Q: The target is a bacterial helix-turn-helix transcriptional regulator.

Target sequence: METWMAQPDLDEIDVATILQALADPTRLRIVRLLDQVEEATCTALDLPVKVSTVSHHVNILRHSGVVSTRIEGTSRPSRLRRDDLERRFPGLLSSILTAKPPRDSEEPTALSKPG

Starting nanobody sequence: EVQLLESGGGEVQPGGSLRLSCAASGFTFSDSDMSWYRQAPGKQREWVSVISWWGETATAESVKGRFTISRDNAKNTLYLQMSSLRAEDTAVYYCAKAKYRSGRAVGPSDYYWGQGTLVTVKP

A: Every structure and binding outcome here is a computational prediction, not a measurement.

Q: Numbering sequentially along each chain, how does the binder's A58G mutant compare with the starting design, our reference?

A: Its predicted affinity falls far short of the reference. Ala58, in the binder's CDR2 loop, rests against target Leu45. Glycine removes its methyl group and loosens the backbone, either of which may explain why no reliable pose emerges.

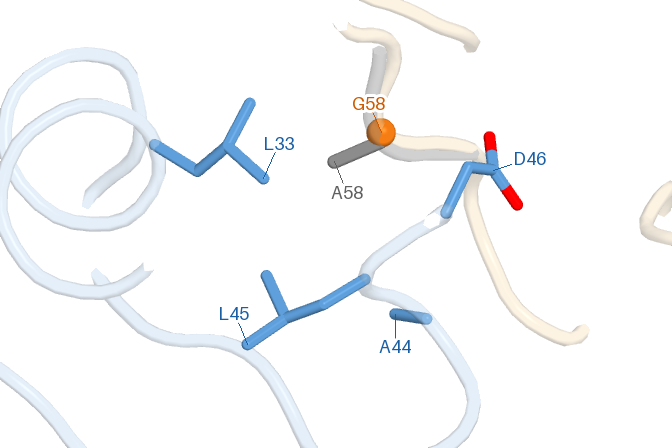
A58G overlaid on the reference pose, with the old side chain gray, the new residue orange, and target Leu33, Ala44, Leu45 and Asp46 blue. The close-ups each come from a single predicted structure, whose polar contacts are dashed; the description keeps to bonds found in a majority of the models.

Q: Is V106L a stronger binder than the reference, or a weaker one?

A: A much weaker one, by prediction. Val106 in the binder's CDR3 only grazes target Arg82, and the mutant cannot be placed confidently. So faint a contact does not explain the loss.

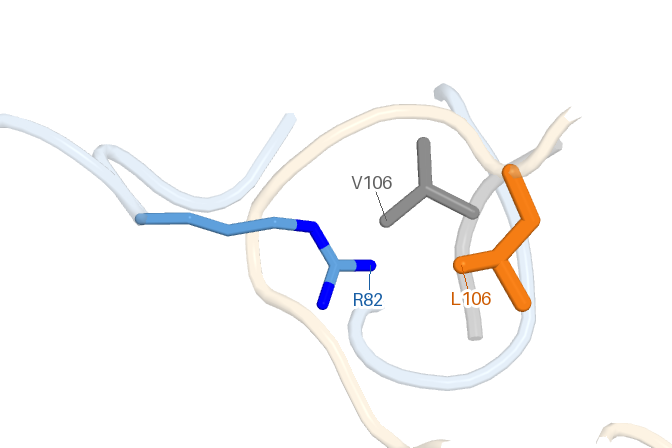
V106L overlaid on the reference pose, beside target Arg82.

Q: True or false: D33V with A58E would outperform the reference.

A: False, it is expected to underperform badly. Binder Asp33, in CDR1, lies against target Gln36, and binder Ala58 against target Leu45. The mutant has no dependable pose. A charge beside leucine may be costly, but either replacement could be responsible.

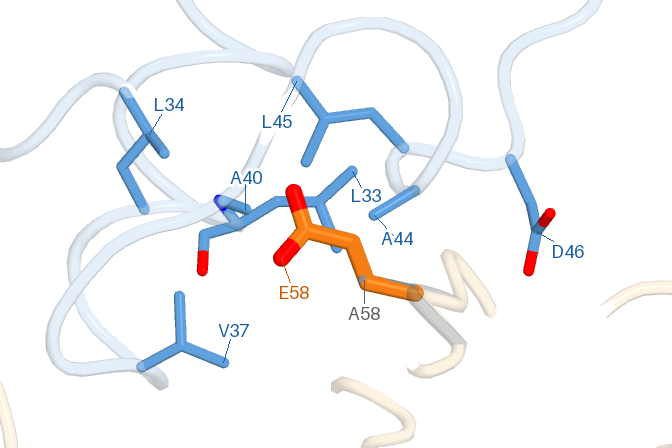
A58E overlaid on the reference pose, near target Leu33, Val37 and Leu45.

Q: Would you classify W53F as affinity-enhancing, affinity-reducing or neutral?

A: Affinity-reducing, as modelled. Binder Trp53 lies across target Lys100 and Pro101. Phenylalanine's smaller ring probably covers that loop less well, though its placement is uncertain.

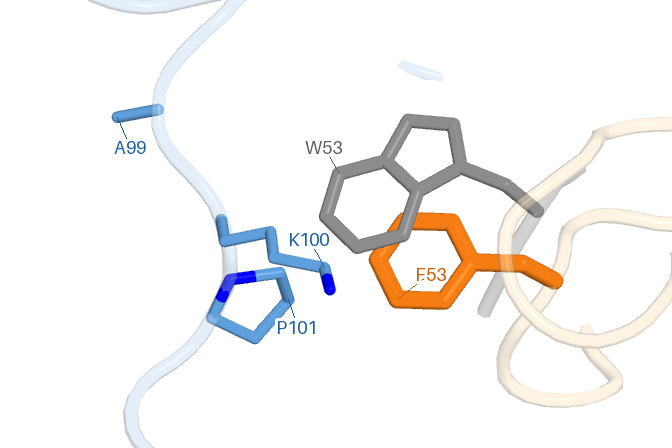
W53F with target Ala99, Lys100 and Pro101.

Q: Does V50W with S52L make the binder stick better?

A: No, predicted binding is far worse, with no trustworthy pose. Binder Val50 nestles against target Gln36 and Val37, while binder Ser52 brushes that same glutamine. Two larger side chains may overcrowd the spot.

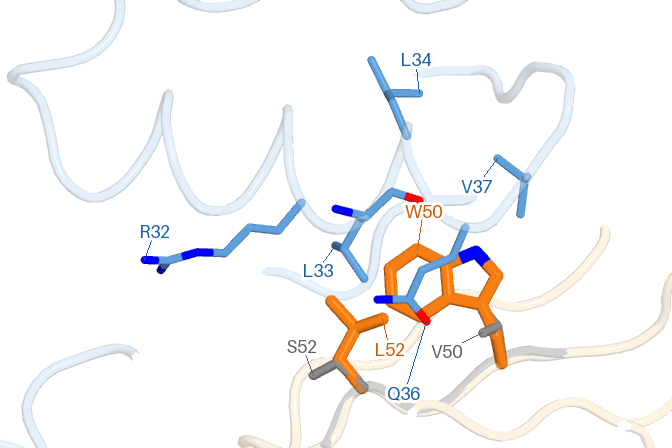
V50W and S52L overlaid on the reference pose, near target Leu33, Gln36 and Val37.

Q: How does T59I with R104T compare with the reference?

A: It falls far behind in computed affinity and has no settled pose. Binder Thr59 hydrogen-bonds to target Asp46 and pairs backbones with target Ala44, while binder Arg104 skims target Arg82. Losing the threonine hydroxyl at 59 may matter, but the two effects cannot be separated.

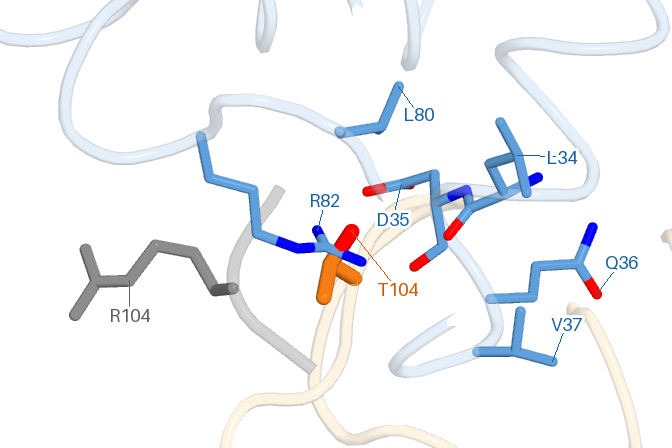
R104T overlaid on the reference pose, near target Asp35, Gln36 and Arg82.

Q: Which describes V50Q, stronger or weaker?

A: Much weaker, the prediction says. Binder Val50 offers a compact, nonpolar surface to target Gln36 and Val37. Glutamine yields no convincing pose, perhaps because, like tryptophan, it is too large here.

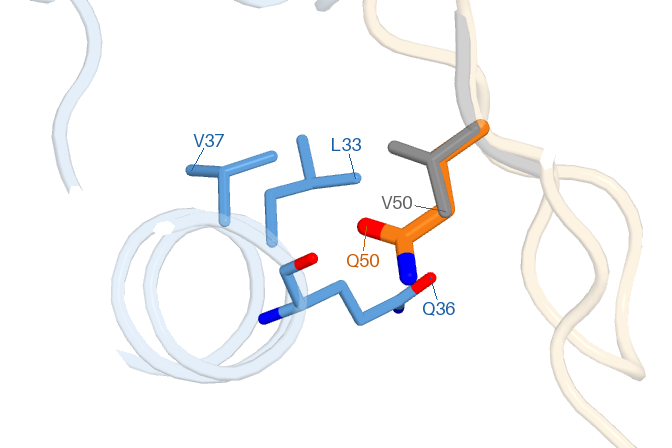
V50Q overlaid on the reference pose, with target Leu33, Gln36 and Val37.

Q: True or false: R101S with G103R would beat the reference.

A: False, it is predicted to bind less well. Binder Arg101 hardly reaches target Thr98, while the backbone of binder Gly103 hydrogen-bonds to target Asp35. Replacing glycine might distort that loop, though the mutant's pose is unresolved.

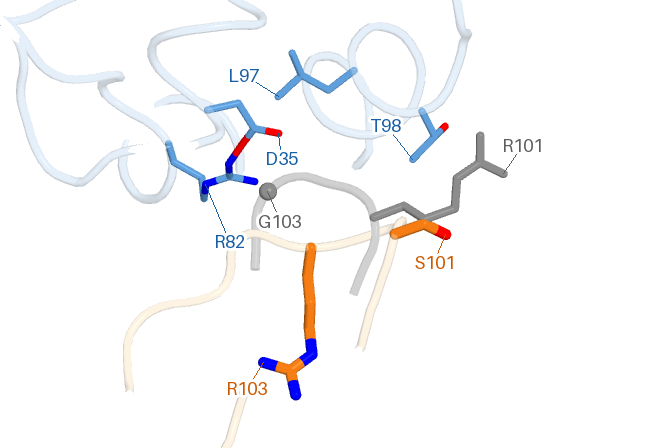
G103R and R101S with target Asp35, Arg82, Leu97 and Thr98.

Q: Does S52A enhance affinity, reduce it or leave it unchanged?

A: It sharply reduces modelled affinity and leaves no reliable pose. Binder Ser52 only brushes target Gln36, so the contacts do not explain this. Its hydroxyl might help shape CDR2.

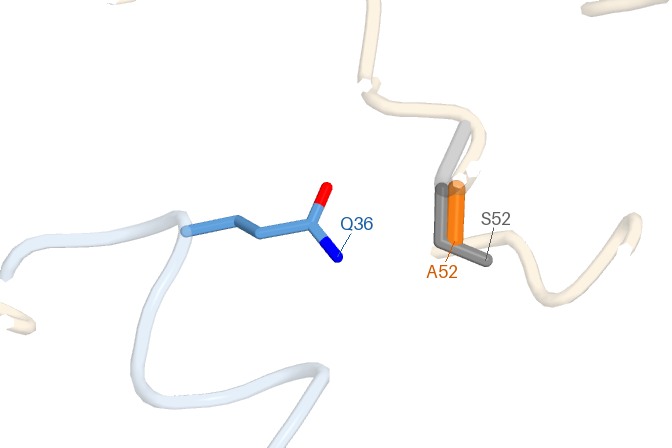
S52A overlaid on the reference pose, beside target Gln36.

Q: Does T59Y with S102R improve binding?

A: No, expected binding is much worse. In the reference, binder Thr59 bonds to target Ala44 and Asp46, and binder Ser102 sits against target Leu97. The mutant's placement is uncertain, and either bulkier residue might obstruct a close approach.

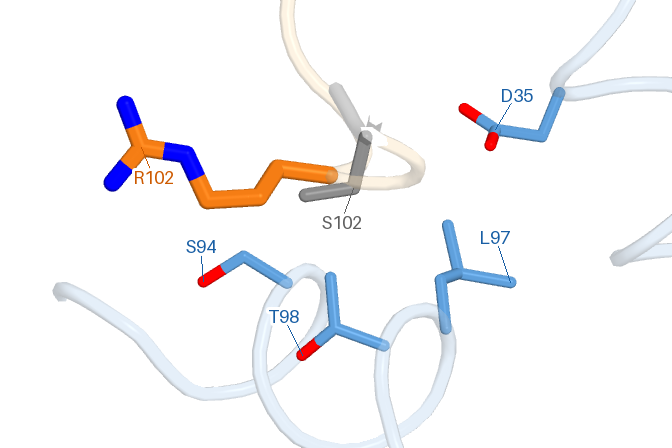
S102R with target Asp35, Ser94, Leu97 and Thr98.

Q: How does I51N measure up against the reference?

A: It outperforms the reference in predicted affinity and takes its place. Binder residue 51 makes only glancing contact with target Gln36, whether isoleucine or asparagine, so the contacts leave the gain unexplained.

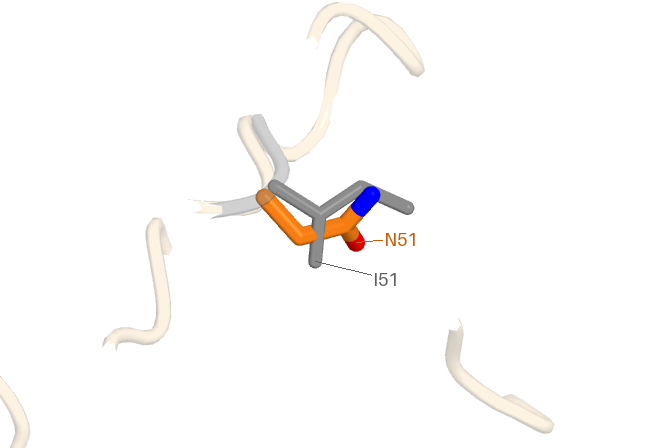
I51N, with no target residue near enough to draw.

Q: With Asn51 in place, is W54K with E56F stronger or weaker?

A: Far weaker, as computed, and without a credible pose. In this reference, binder Trp54 leans on target Arg32. Binder Glu56 touches target Arg29 and Leu33 and forms salt bridges with both arginines. Removing an acid while adding lysine probably suits this positive patch poorly.

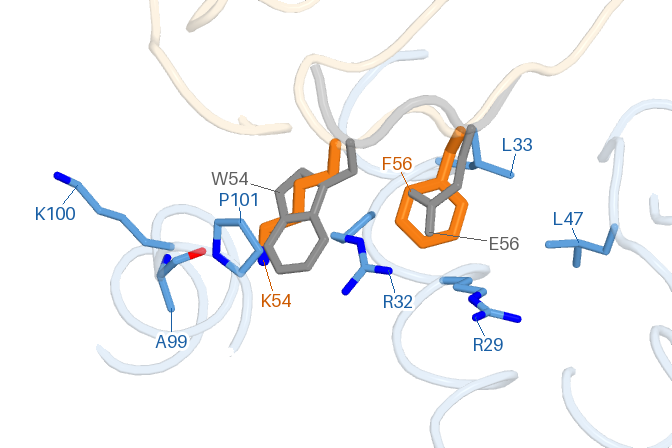
W54K and E56F overlaid on the reference pose, near target Arg29, Arg32, Leu33 and Pro101.

Q: True or false: T57R with Y100Q would outperform the reference.

A: True, it is predicted to bind better, and both replacements join the reference. Binder Arg57 keeps threonine's backbone hydrogen bond and packing with target Asp46, but exchanges the other hydrogen bond for a salt bridge. Binder residue 100 has no steady target contact either way.

Elsewhere, binder Arg104 gains a salt bridge to target Asp35. Binder Trp47 and Lys64 lose their contacts with target Ala44, and that lysine also loses its bridge to target Asp46. The new charge pairs plausibly outweigh these losses, though neither replacement can take sole credit.

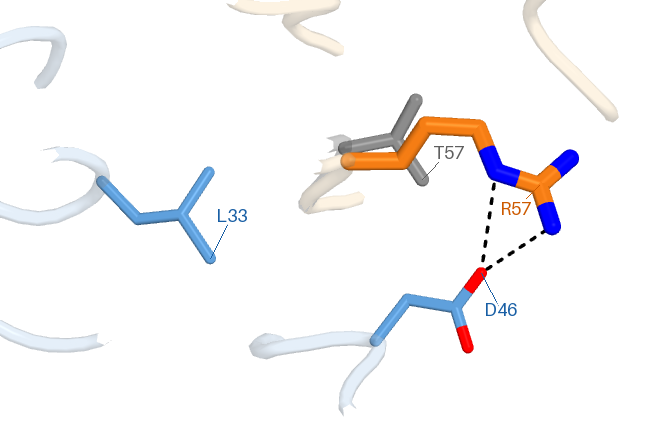
T57R with target Leu33 and Asp46.

Q: Is E56D with A105G affinity-enhancing, affinity-reducing or neutral?

A: Affinity-enhancing in the prediction, so this mutant becomes the reference. Binder Glu56 touches target Arg29 and Leu33 and bridges to target Arg32. The shorter aspartate keeps the leucine contact and bridges to target Arg29 instead. Binder residue 105 makes no lasting contact before or after, but its neighbour Val106 now meets target Gln36. The gain could come from the repositioned acid, a more pliable CDR3, or both.

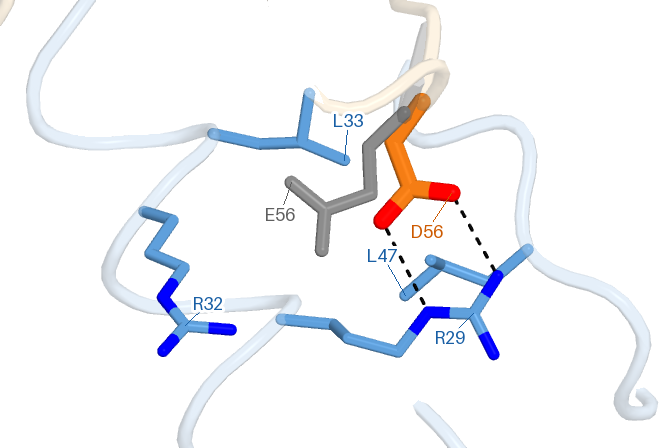
E56D with target Arg29, Arg32, Leu33 and Leu47.

Q: Does W53Y with D56N make the binder hold on more tightly?

A: No, modelled binding worsens. Binder Tyr53 keeps tryptophan's contact with target Pro101 but loses target Lys100. Binder Asn56 still touches target Leu33 but, being neutral, gives up the salt bridge to target Arg29. Binder Glu61 also slips off target Thr43. Both ring size and charge may contribute.

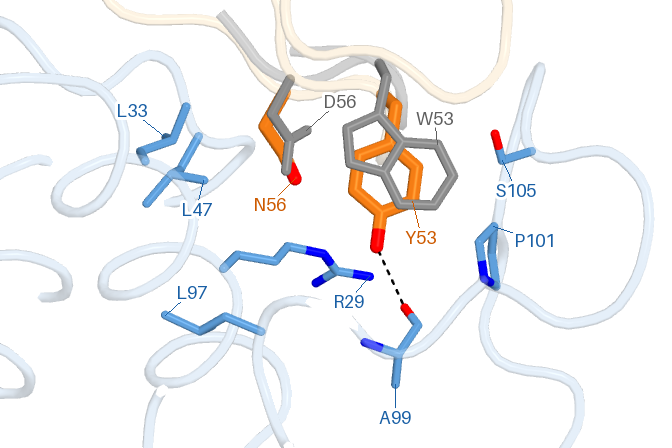
W53Y and D56N with target Arg29, Leu33 and Pro101.

Q: How does W53D with R57Y compare with the reference?

A: It falls short in predicted affinity. Where binder Trp53 covers target Lys100 and Pro101, aspartate merely grazes the lysine. Binder Tyr57 keeps the backbone bond and lies against target Asp46, but cannot form arginine's salt bridge. Either loss could account for the drop.

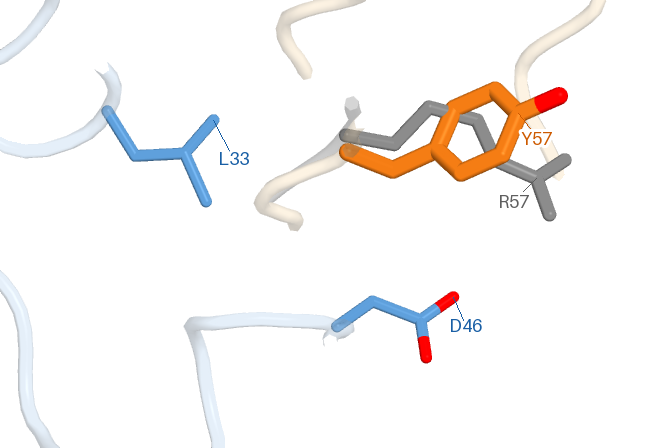
R57Y with target Leu33 and Asp46.

Q: Is A58V the stronger binder or the weaker?

A: The weaker, by prediction. Binder Val58 keeps alanine's contact with target Leu45 and adds target Ala44. Binder Arg101 also reaches target Lys100, while binder Glu61 loses target Thr43. Since glycine fares poorly too, alanine seems to be the size that fits.

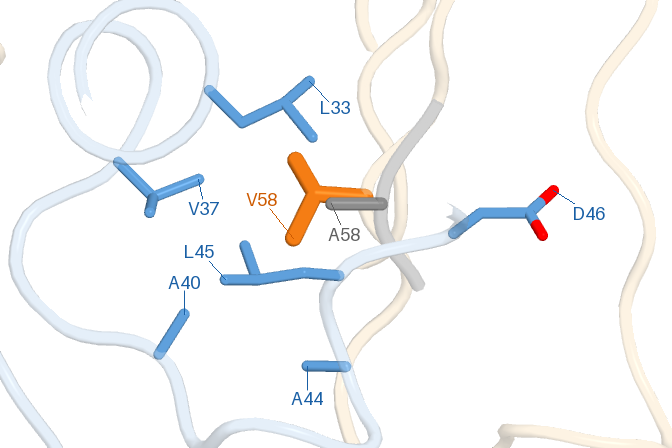
A58V with target Leu33, Val37, Ala44 and Leu45.

Q: True or false: D56W with A58F would bind better than the reference.

A: False, it is expected to bind far worse, and no firm pose emerges. Binder Asp56 bridges to target Arg29 and touches target Leu33, while binder Ala58 fits against target Leu45. The two rings remove a charge and probably crowd the interface.

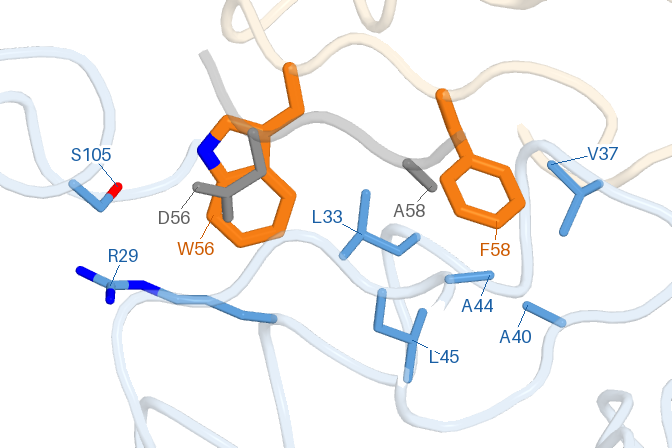
D56W and A58F overlaid on the reference pose, near target Arg29, Leu33 and Leu45.

Q: Which design ranks highest overall?

A: The mutant carrying I51N, E56D, T57R, Y100Q and A105G. Its predicted binding is far better than the starting design's, and its interface is modelled with confidence.

Final sequence: EVQLLESGGGEVQPGGSLRLSCAASGFTFSDSDMSWYRQAPGKQREWVSVNSWWGDRATAESVKGRFTISRDNAKNTLYLQMSSLRAEDTAVYYCAKAKQRSGRGVGPSDYYWGQGTLVTVKP

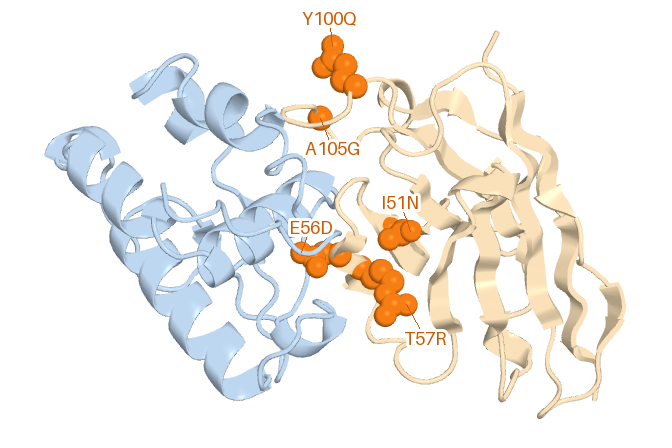
The whole final complex, with the target pale blue, the binder pale orange and side chains that differ from the start as orange spheres.

Q: What does this target want from a binder?

A: The predictions favor a CDR2 that matches it in charge and shape. That means an acid at binder position 56 facing target Arg29, arginine at 57 facing target Asp46, and tryptophans at 53 and 54 covering target Lys100, Pro101 and Arg32. Binder Arg57 and Thr59 pair backbones with target Asp46 and Ala44, with a small alanine between them against target Leu45.

Around that core, binder Asp33, Val50 and Val106 gather on target Gln36. The binder's framework adds Trp47 against target Val37, and Glu61 and Lys64 along the target's Thr41 to Thr43 stretch. In CDR3, binder Ser102 meets target Leu97, while binder Gly103 and Arg104 engage target Asp35. Binder Asn51 and Ser52 are preferred despite minimal contact.

The predictions disfavor shrinking or enlarging binder Ala58, a smaller ring at 53, glutamine at 50 and leucine at 106. On the weaker evidence of paired replacements, they also argue against removing the charges at binder positions 56 and 57, or adding bulk at 59, 102 and 103.